Side-chain swaps in a minibinder against a bacterial 3-hydroxyacyl-CoA dehydrogenase family protein

A binder at this site has to cover an uneven surface of aliphatic and aromatic side chains, spread over helices and loops, while accommodating the charged residues and backbone groups among them. The target is a bacterial 3-hydroxyacyl-CoA dehydrogenase family protein, possibly one domain of it, and the binder has 71 residues in four helices. All structures and binding effects described here are computed, not measured.

Target sequence: IPVRKEKAGYVLDSLLVPLLNAAADLAAGGYAEPEDVDKVWRIATGAPMGPFQIYDIIRLNTPYNILSHGDEHAQSLAAWLKENYIDKGRLGIASGEGFYSYKPSAD

Starting binder: SMYDDMRDFFNDPELVEIMASTMSPKDRKRFELMVRRFNEAKKAAGDPDSEEAQAAGPLTVFHDLYFPPNQ

Modelled complex:
Amino acid sequence: IPVRKEKAGYVLDSLLVPLLNAAADLAAGGYAEPEDVDKVWRIATGAPMGPFQIYDIIRLNTPYNILSHGDEHAQSLAAWLKENYIDKGRLGIASGEGFYSYKPSAD
Amino acid sequence: SMYDDMRDFFNDPELVEIMASTMSPKDRKRFELMVRRFNEAKKAAGDPDSEEAQAAGPLTVFHDLYFPPNQ
């Protein structure tokens, strides 16, 4: 049973990270806007969220750290995330802005 | 970790409502159904400190991303 829980976390990382990387490649390469990638995903699958909405639930520092320890391509995506989002304070929904803009709570 | 970040998101009802507020009515209904299933899974786990309760958010996101329910 403990093996099942560890396997679930491993499976989630193994399947989610490649999807997020593929989405980032489309945006970084200029092939599609994040909003359009998410819209296609939601229409095609019926899912409530697409990959960039999921990026915004996850603090962008997390995928950045993962990518920074990867190969040359992963590191280029890490640099893209840092330059275009992280360095600008766009860390996801908790920061009020990520790939999307969120209304700040009353503070 | 991504797991921890997803767990923390679902345990913050203010952030969940902010996410919902950015959605079209159709997408919001799907999102709110996901949140309801998260709450049901967490309640079914019983002990809020259990690994099942802690995993409810990340597993619900994963499930609905790849195996979204019909309605």

Each mutant is compared with the parent, the best design so far, and its swaps are carried forward only where stated. Residues belong to the binder unless assigned to the target.

Relative to the starting design, p.Phe62Leu/p.Tyr66Phe makes a better predicted binder and becomes the parent. In helix 4, Leu62 keeps the old ring's contacts with target Leu12 and Leu15. Phe66 stays against target Trp41 but lacks the hydroxyl that hydrogen-bonded to the backbone of target Leu15. This apolar patch apparently does not need that bond, although neither swap can be credited alone.

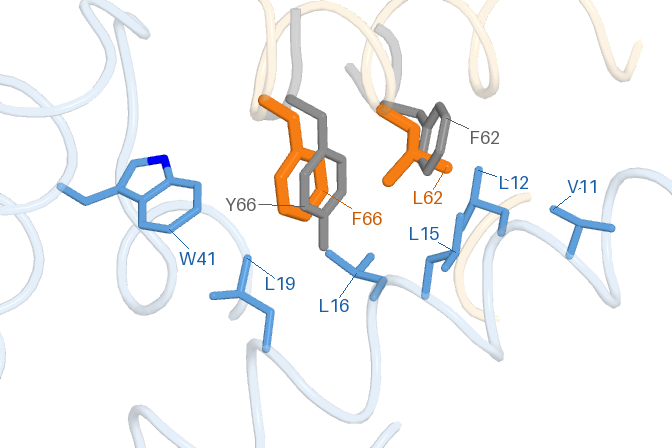
The p.Phe62Leu/p.Tyr66Phe swaps beside target Leu12, Leu15 and Trp41, with old side chains gray, new ones orange and target residues blue. Each close-up shows one of several predicted models, with close polar atoms joined by dashes; the discussion ignores those that don't recur across predictions.

The combination p.Asp5Glu/p.Phe9Tyr/p.Leu15Phe/p.Leu65Ile greatly weakens predicted binding. In helix 1, Glu5 loses the aspartate's salt bridge to target Arg59 and hydrogen bond to target Thr62. In helix 2, Phe15 only grazes target Ile93, whereas leucine rests on target Ile93 and Ala94. Tyr9 keeps its partners, and Ile65 adds target Trp41 and Met49. A poor fit at position 15, or a hydroxyl among apolar groups at position 9, may contribute.

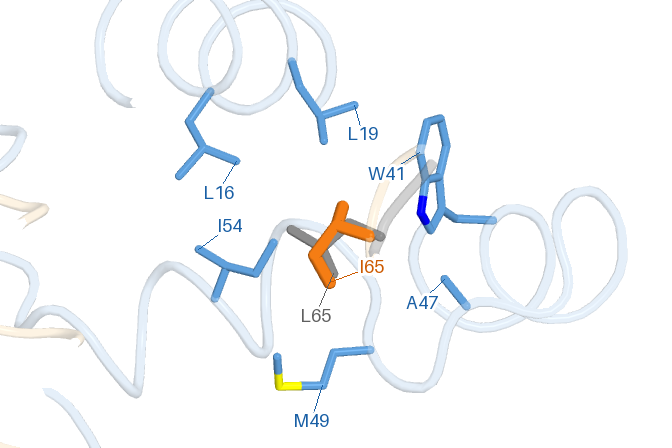
The p.Leu65Ile swap near target Trp41, Met49 and Ile54.

In mutant p.Met34Arg, predicted binding is essentially preserved. Met34 in helix 3 covers target Pro48 and Met49, while arginine retains only the proline contact. Its aliphatic stem may partly stand in for methionine.

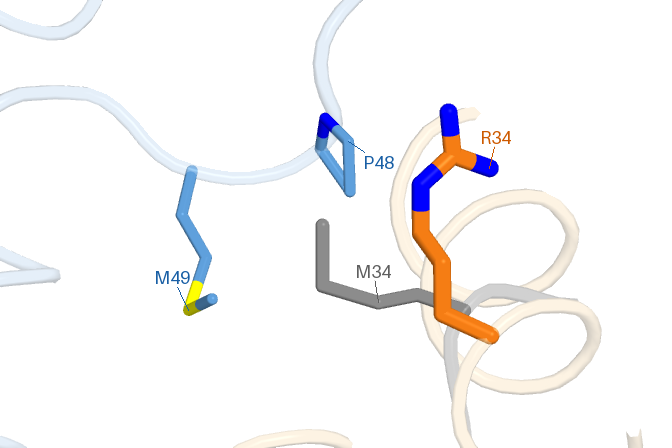
The p.Met34Arg swap beside target Pro48 and Met49.

With p.Leu15Met, modelled affinity stays near that of the parent. Methionine keeps the contact with target Ile93 and loses that with target Ala94, suggesting that a flexible apolar chain is sufficient here.

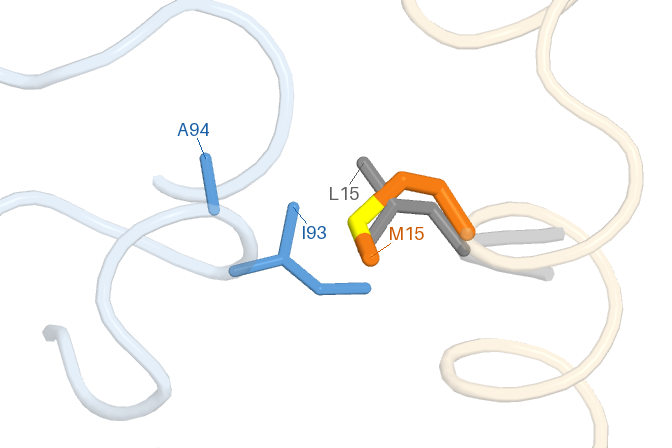
The p.Leu15Met swap beside target Ile93 and Ala94.

The predictions mark p.Ile18Gln/p.Met23Tyr/p.Glu52Gln/p.Asp64Ser as probably neutral. Gln18 loosens isoleucine's hold on target Ile93 and Tyr102. In the loop after helix 2, Tyr23 trades contact with target Met49 for hydrogen bonds to target Gln53 and the backbone of target Pro48. Ser64 also meets that proline, and position 52 still has no steady partner. Gains and losses may cancel.

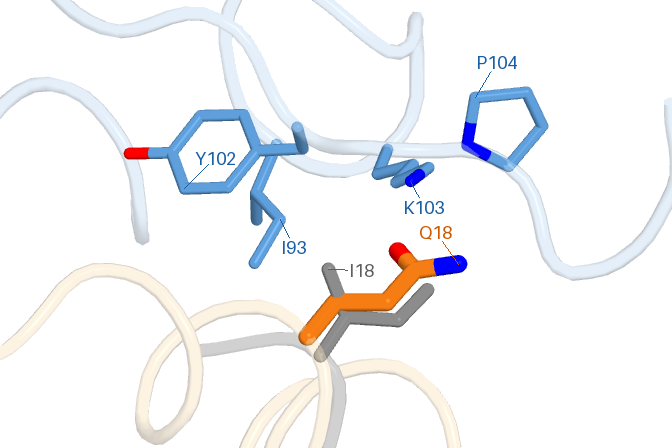
The p.Ile18Gln swap near target Ile93, Tyr102, Lys103 and Pro104.

Relative to the parent, p.Ile18Val makes a roughly equivalent predicted binder. Valine still reaches target Ile93 and Tyr102, so the extra carbon of isoleucine appears dispensable.

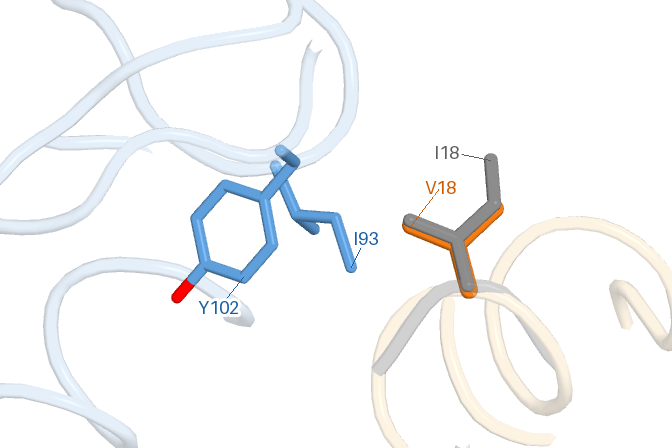
The p.Ile18Val swap beside target Ile93 and Tyr102.

The pair p.Leu15Ile/p.Leu65Ile leaves computed binding about the same. Ile15 retains target Ile93 and Ala94. Ile65 keeps both the contact with target Ile54 and its own backbone hydrogen bond to target Trp41, and now also leans on that tryptophan. This tolerance suggests that the earlier setback involving Ile65 arises from its companion swaps.

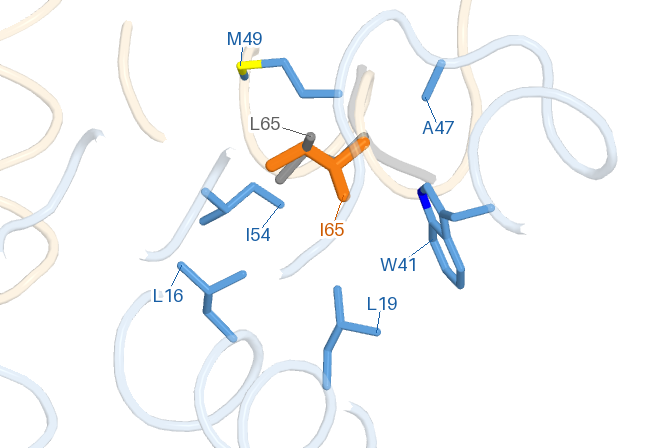
The p.Leu65Ile swap among target Leu19, Trp41 and Ile54.

In mutant p.Phe9Glu/p.Arg30Gln/p.Glu52Lys/p.Asp64Glu, predicted binding is sharply diminished. Phe9 spans target Ile57 and Ile93, but glutamate reaches only the former, and Leu15 also loses target Ile93. Gln30 gives up arginine's hydrogen bond to the backbone of target Gly46, while positions 52 and 64 remain peripheral. The cost of desolvating a carboxylate beside isoleucines is a plausible cause, though it is not isolated.

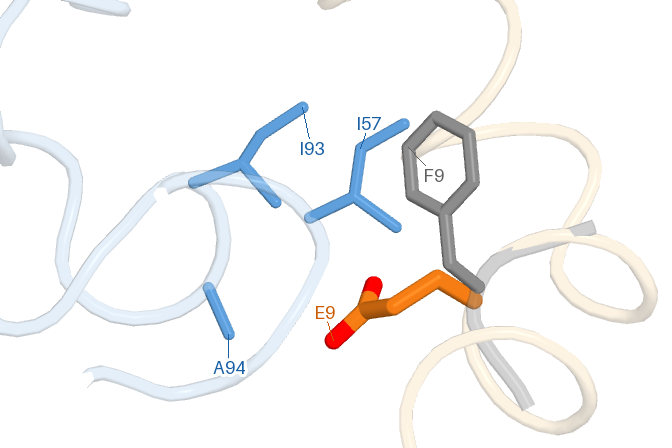
The p.Phe9Glu swap near target Ile57, Ile93 and Ala94.

With p.Asp5Gly/p.Met6Phe/p.Ile18Arg/p.Arg30Ile, modelled affinity improves, and this mutant becomes the parent. Where Met6 only brushes the surface, Phe6 engages target Leu16, Ile54, Ile57 and Ile58. Arg18 keeps the contacts with target Ile93 and Tyr102 and adds a hydrogen bond to the backbone of the former. Gly5 forfeits the polar links to target Arg59 and Thr62, and Ile30 stays on target Pro48 but loses target Gly46. Better burial at position 6 and the new hydrogen bond may together outweigh these losses.

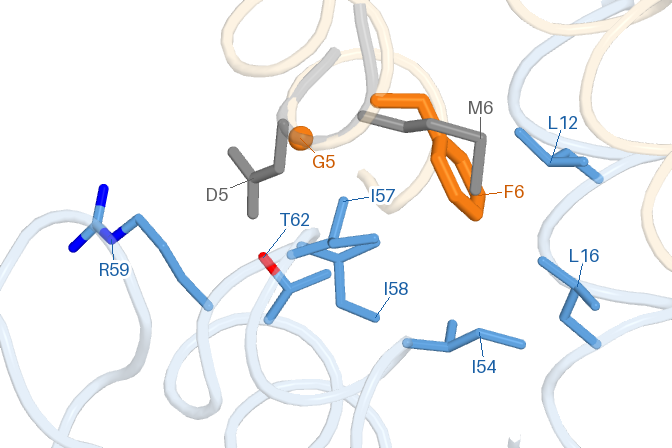
The p.Asp5Gly/p.Met6Phe swaps near target Leu16, Ile54, Ile57, Ile58 and Arg59.

The predictions mark p.Met2Glu/p.Asp4Pro/p.Asp27Gln/p.Leu65Glu as probably a far worse binder. The mutant cannot be placed reliably on the target, so its contacts are unknown. In the parent, Met2 lies against target residues including Leu16, Val17 and Ile58, Leu65 meets target Leu16 and Ile54, and Asp27 pairs with target Arg42. Charging two apolar positions and removing a salt bridge could each hurt, and Pro4 could distort helix 1.

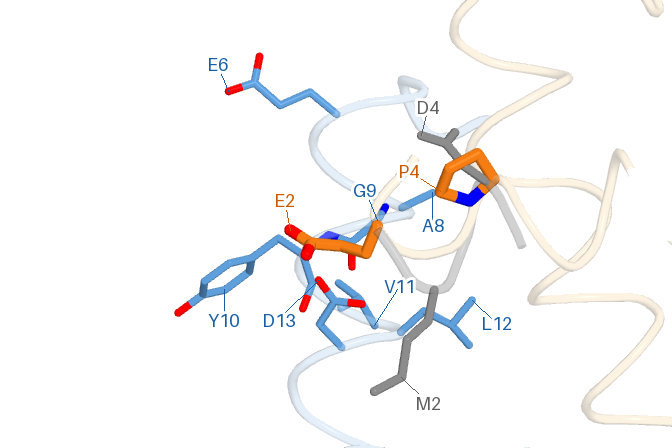
The p.Met2Glu/p.Asp4Pro swaps, with the mutant laid onto the parent's pose, near target Ala8, Leu12 and Asp13.

Relative to the parent, p.Pro58Ile makes a better predicted binder and is carried forward. Direct contacts do not explain this, since proline only grazes target Leu12 and isoleucine only grazes target Ala8. Restoring a backbone amide hydrogen may regularize helix 4. Elsewhere, Glu51 gains a salt bridge to target Lys5, and Met2 trades target Leu20 for target Leu12 and Thr62.

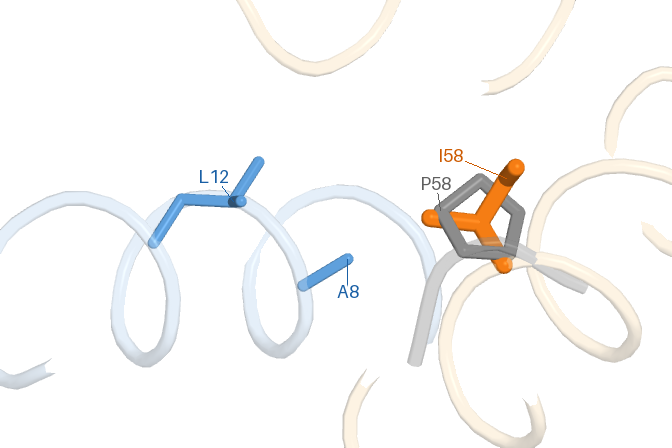
The p.Pro58Ile swap near target Ala8 and Leu12.

The pair p.Ser21Lys/p.Gln54Asn leaves predicted binding essentially unchanged. Neither original residue has a steady target partner, and afterwards Lys21 merely skims target Ser105, consistent with both positions lying outside the main interface.

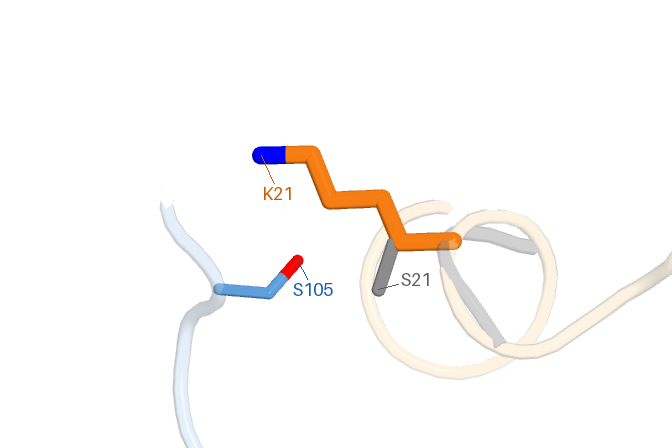
The p.Ser21Lys swap near target Ser105.

In mutant p.Met19Val, computed binding is diminished. From helix 2, methionine reaches target Ile57, Ile93 and Tyr102, whereas valine loses target Ile57. The short, branched chain probably cannot bridge these residues, and it may also suit the helix less well.

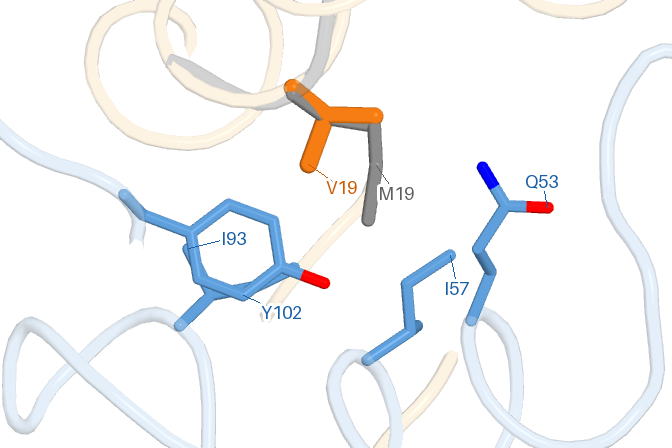
The p.Met19Val swap among target Ile57, Ile93 and Tyr102.

With p.Phe6His/p.Phe9Leu/p.Arg18Lys/p.Phe66Leu, modelled affinity falls far below that of the parent. The more polar His6 retains only target Ile57 from the phenylalanine's aliphatic cluster. Leu66 makes just a glancing contact with target Leu15, where Phe66 covers target Leu15, Leu16, Leu19 and Trp41. Lys18 loses the backbone hydrogen bond and target Tyr102, while Leu9 keeps the ring's partners. Reduced apolar burial at several sites is the likely explanation.

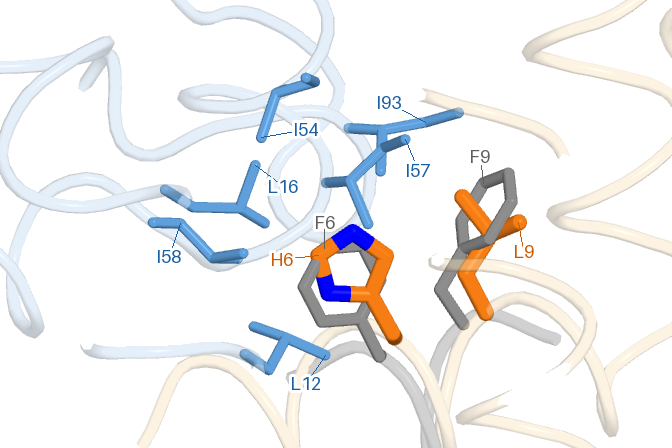
The p.Phe6His/p.Phe9Leu swaps near target Leu16, Ile54, Ile57 and Ile93.

The predictions mark p.Phe9Lys as probably a worse binder. Lysine still lies along target Ile57 and Ile93 and even hydrogen-bonds to the backbone of the former, but Phe6 loses target Ile54. The added bond apparently does not repay replacing a broad ring with a slender, charged chain.

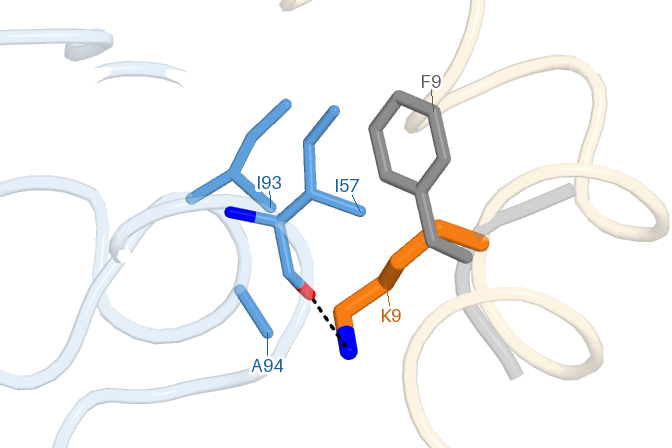
The p.Phe9Lys swap beside target Ile57, Ile93 and Ala94.

Relative to the parent, p.Phe9Leu/p.Glu51Ser/p.Glu52Phe/p.Leu59Val makes a poorer predicted binder. Here Leu9 loses target Ile93, Ser51 drops the salt bridge to target Lys5, and Phe52, like the glutamate, hardly engages. Val59 meets target Val3 in place of target Arg4, Lys7 and Ala8. Both the smaller residue at position 9 and looser anchoring of helix 4 may contribute.

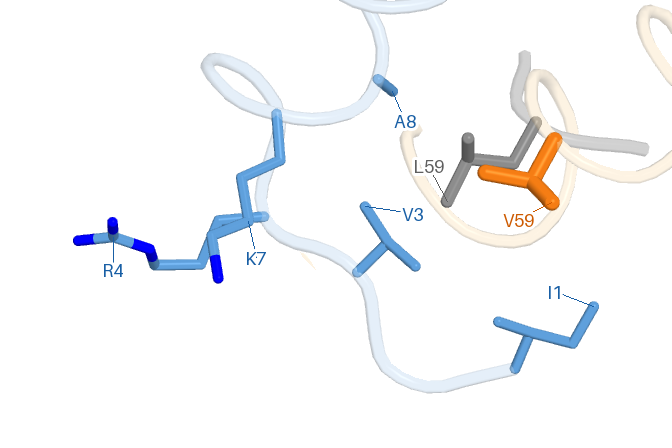
The p.Leu59Val swap near target Val3, Arg4, Lys7 and Ala8.

On the present parent, p.Leu15Met again leaves predicted binding about the same. Methionine now keeps both of leucine's partners, target Ile93 and Ala94, which supports the view that similarly sized apolar chains are interchangeable here.

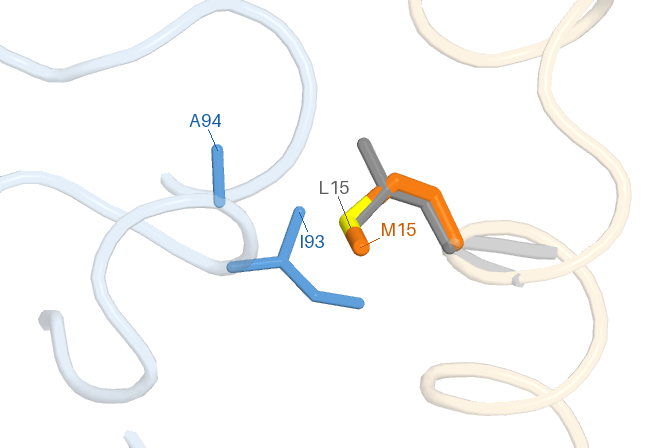
The p.Leu15Met swap next to target Ile93 and Ala94.

In mutant p.Arg18Gln/p.Leu62Pro, computed binding is diminished. Gln18 loses the hydrogen bond to the backbone of target Ile93 and only skims that residue and target Tyr102. Pro62 keeps target Val11 and Leu12 but loses target Ala8, and may disturb helix 4. The two effects cannot be separated.

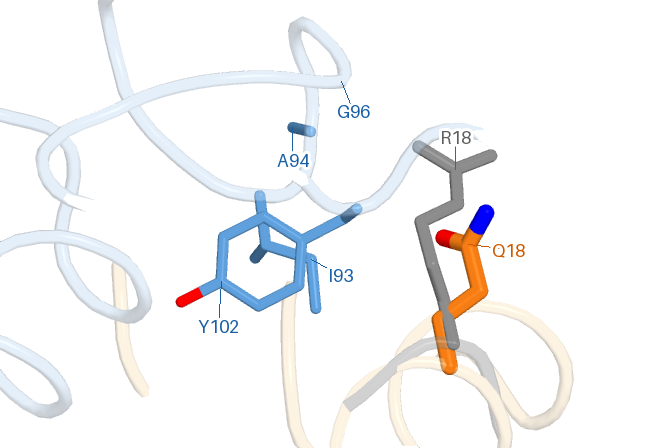
The p.Arg18Gln swap near target Ile93, Ala94 and Tyr102.

The best design overall carries p.Asp5Gly/p.Met6Phe/p.Ile18Arg/p.Arg30Ile/p.Pro58Ile/p.Phe62Leu/p.Tyr66Phe. It is predicted to bind far better than the starting design, and its interface is modelled with confidence.

Final binder: SMYDGFRDFFNDPELVERMASTMSPKDRKIFELMVRRFNEAKKAAGDPDSEEAQAAGILTVLHDLFFPPNQ

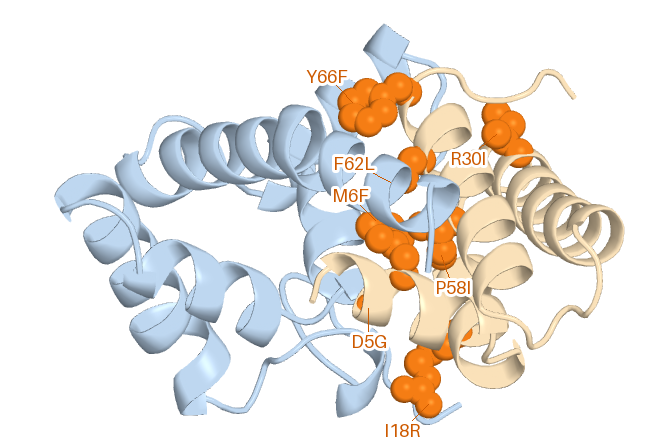
The final complex, with the target pale blue, the binder pale orange and side chains that differ from the start as orange spheres.

The predictions favor broad apolar coverage of this target. They support phenylalanine at position 9 across target Ile57 and Ile93, and the long reach of methionine at position 19. On evidence from combined swaps, they also favor Phe6 in the aliphatic cluster around target Leu16 and Ile54, Phe66 beside target Trp41, and apolar chains at positions 2, 62 and 65. Position 15 accepts leucine, isoleucine or methionine, and Met23, Ile30, Phe31 and Met34 cover target Pro48 and Met49, with arginine tolerated at position 34.

Around this core, the favored design links Arg18 to the backbone of target Ile93, Asp27 to target Arg42 and Glu51 to target Lys5, although none of these links is tested alone. The predictions argue against charge at position 9 and shortening at position 19 and, less directly, against carboxylates at positions 2 and 65, smaller or more polar replacements for Phe6 and Phe66, and proline within helix 4.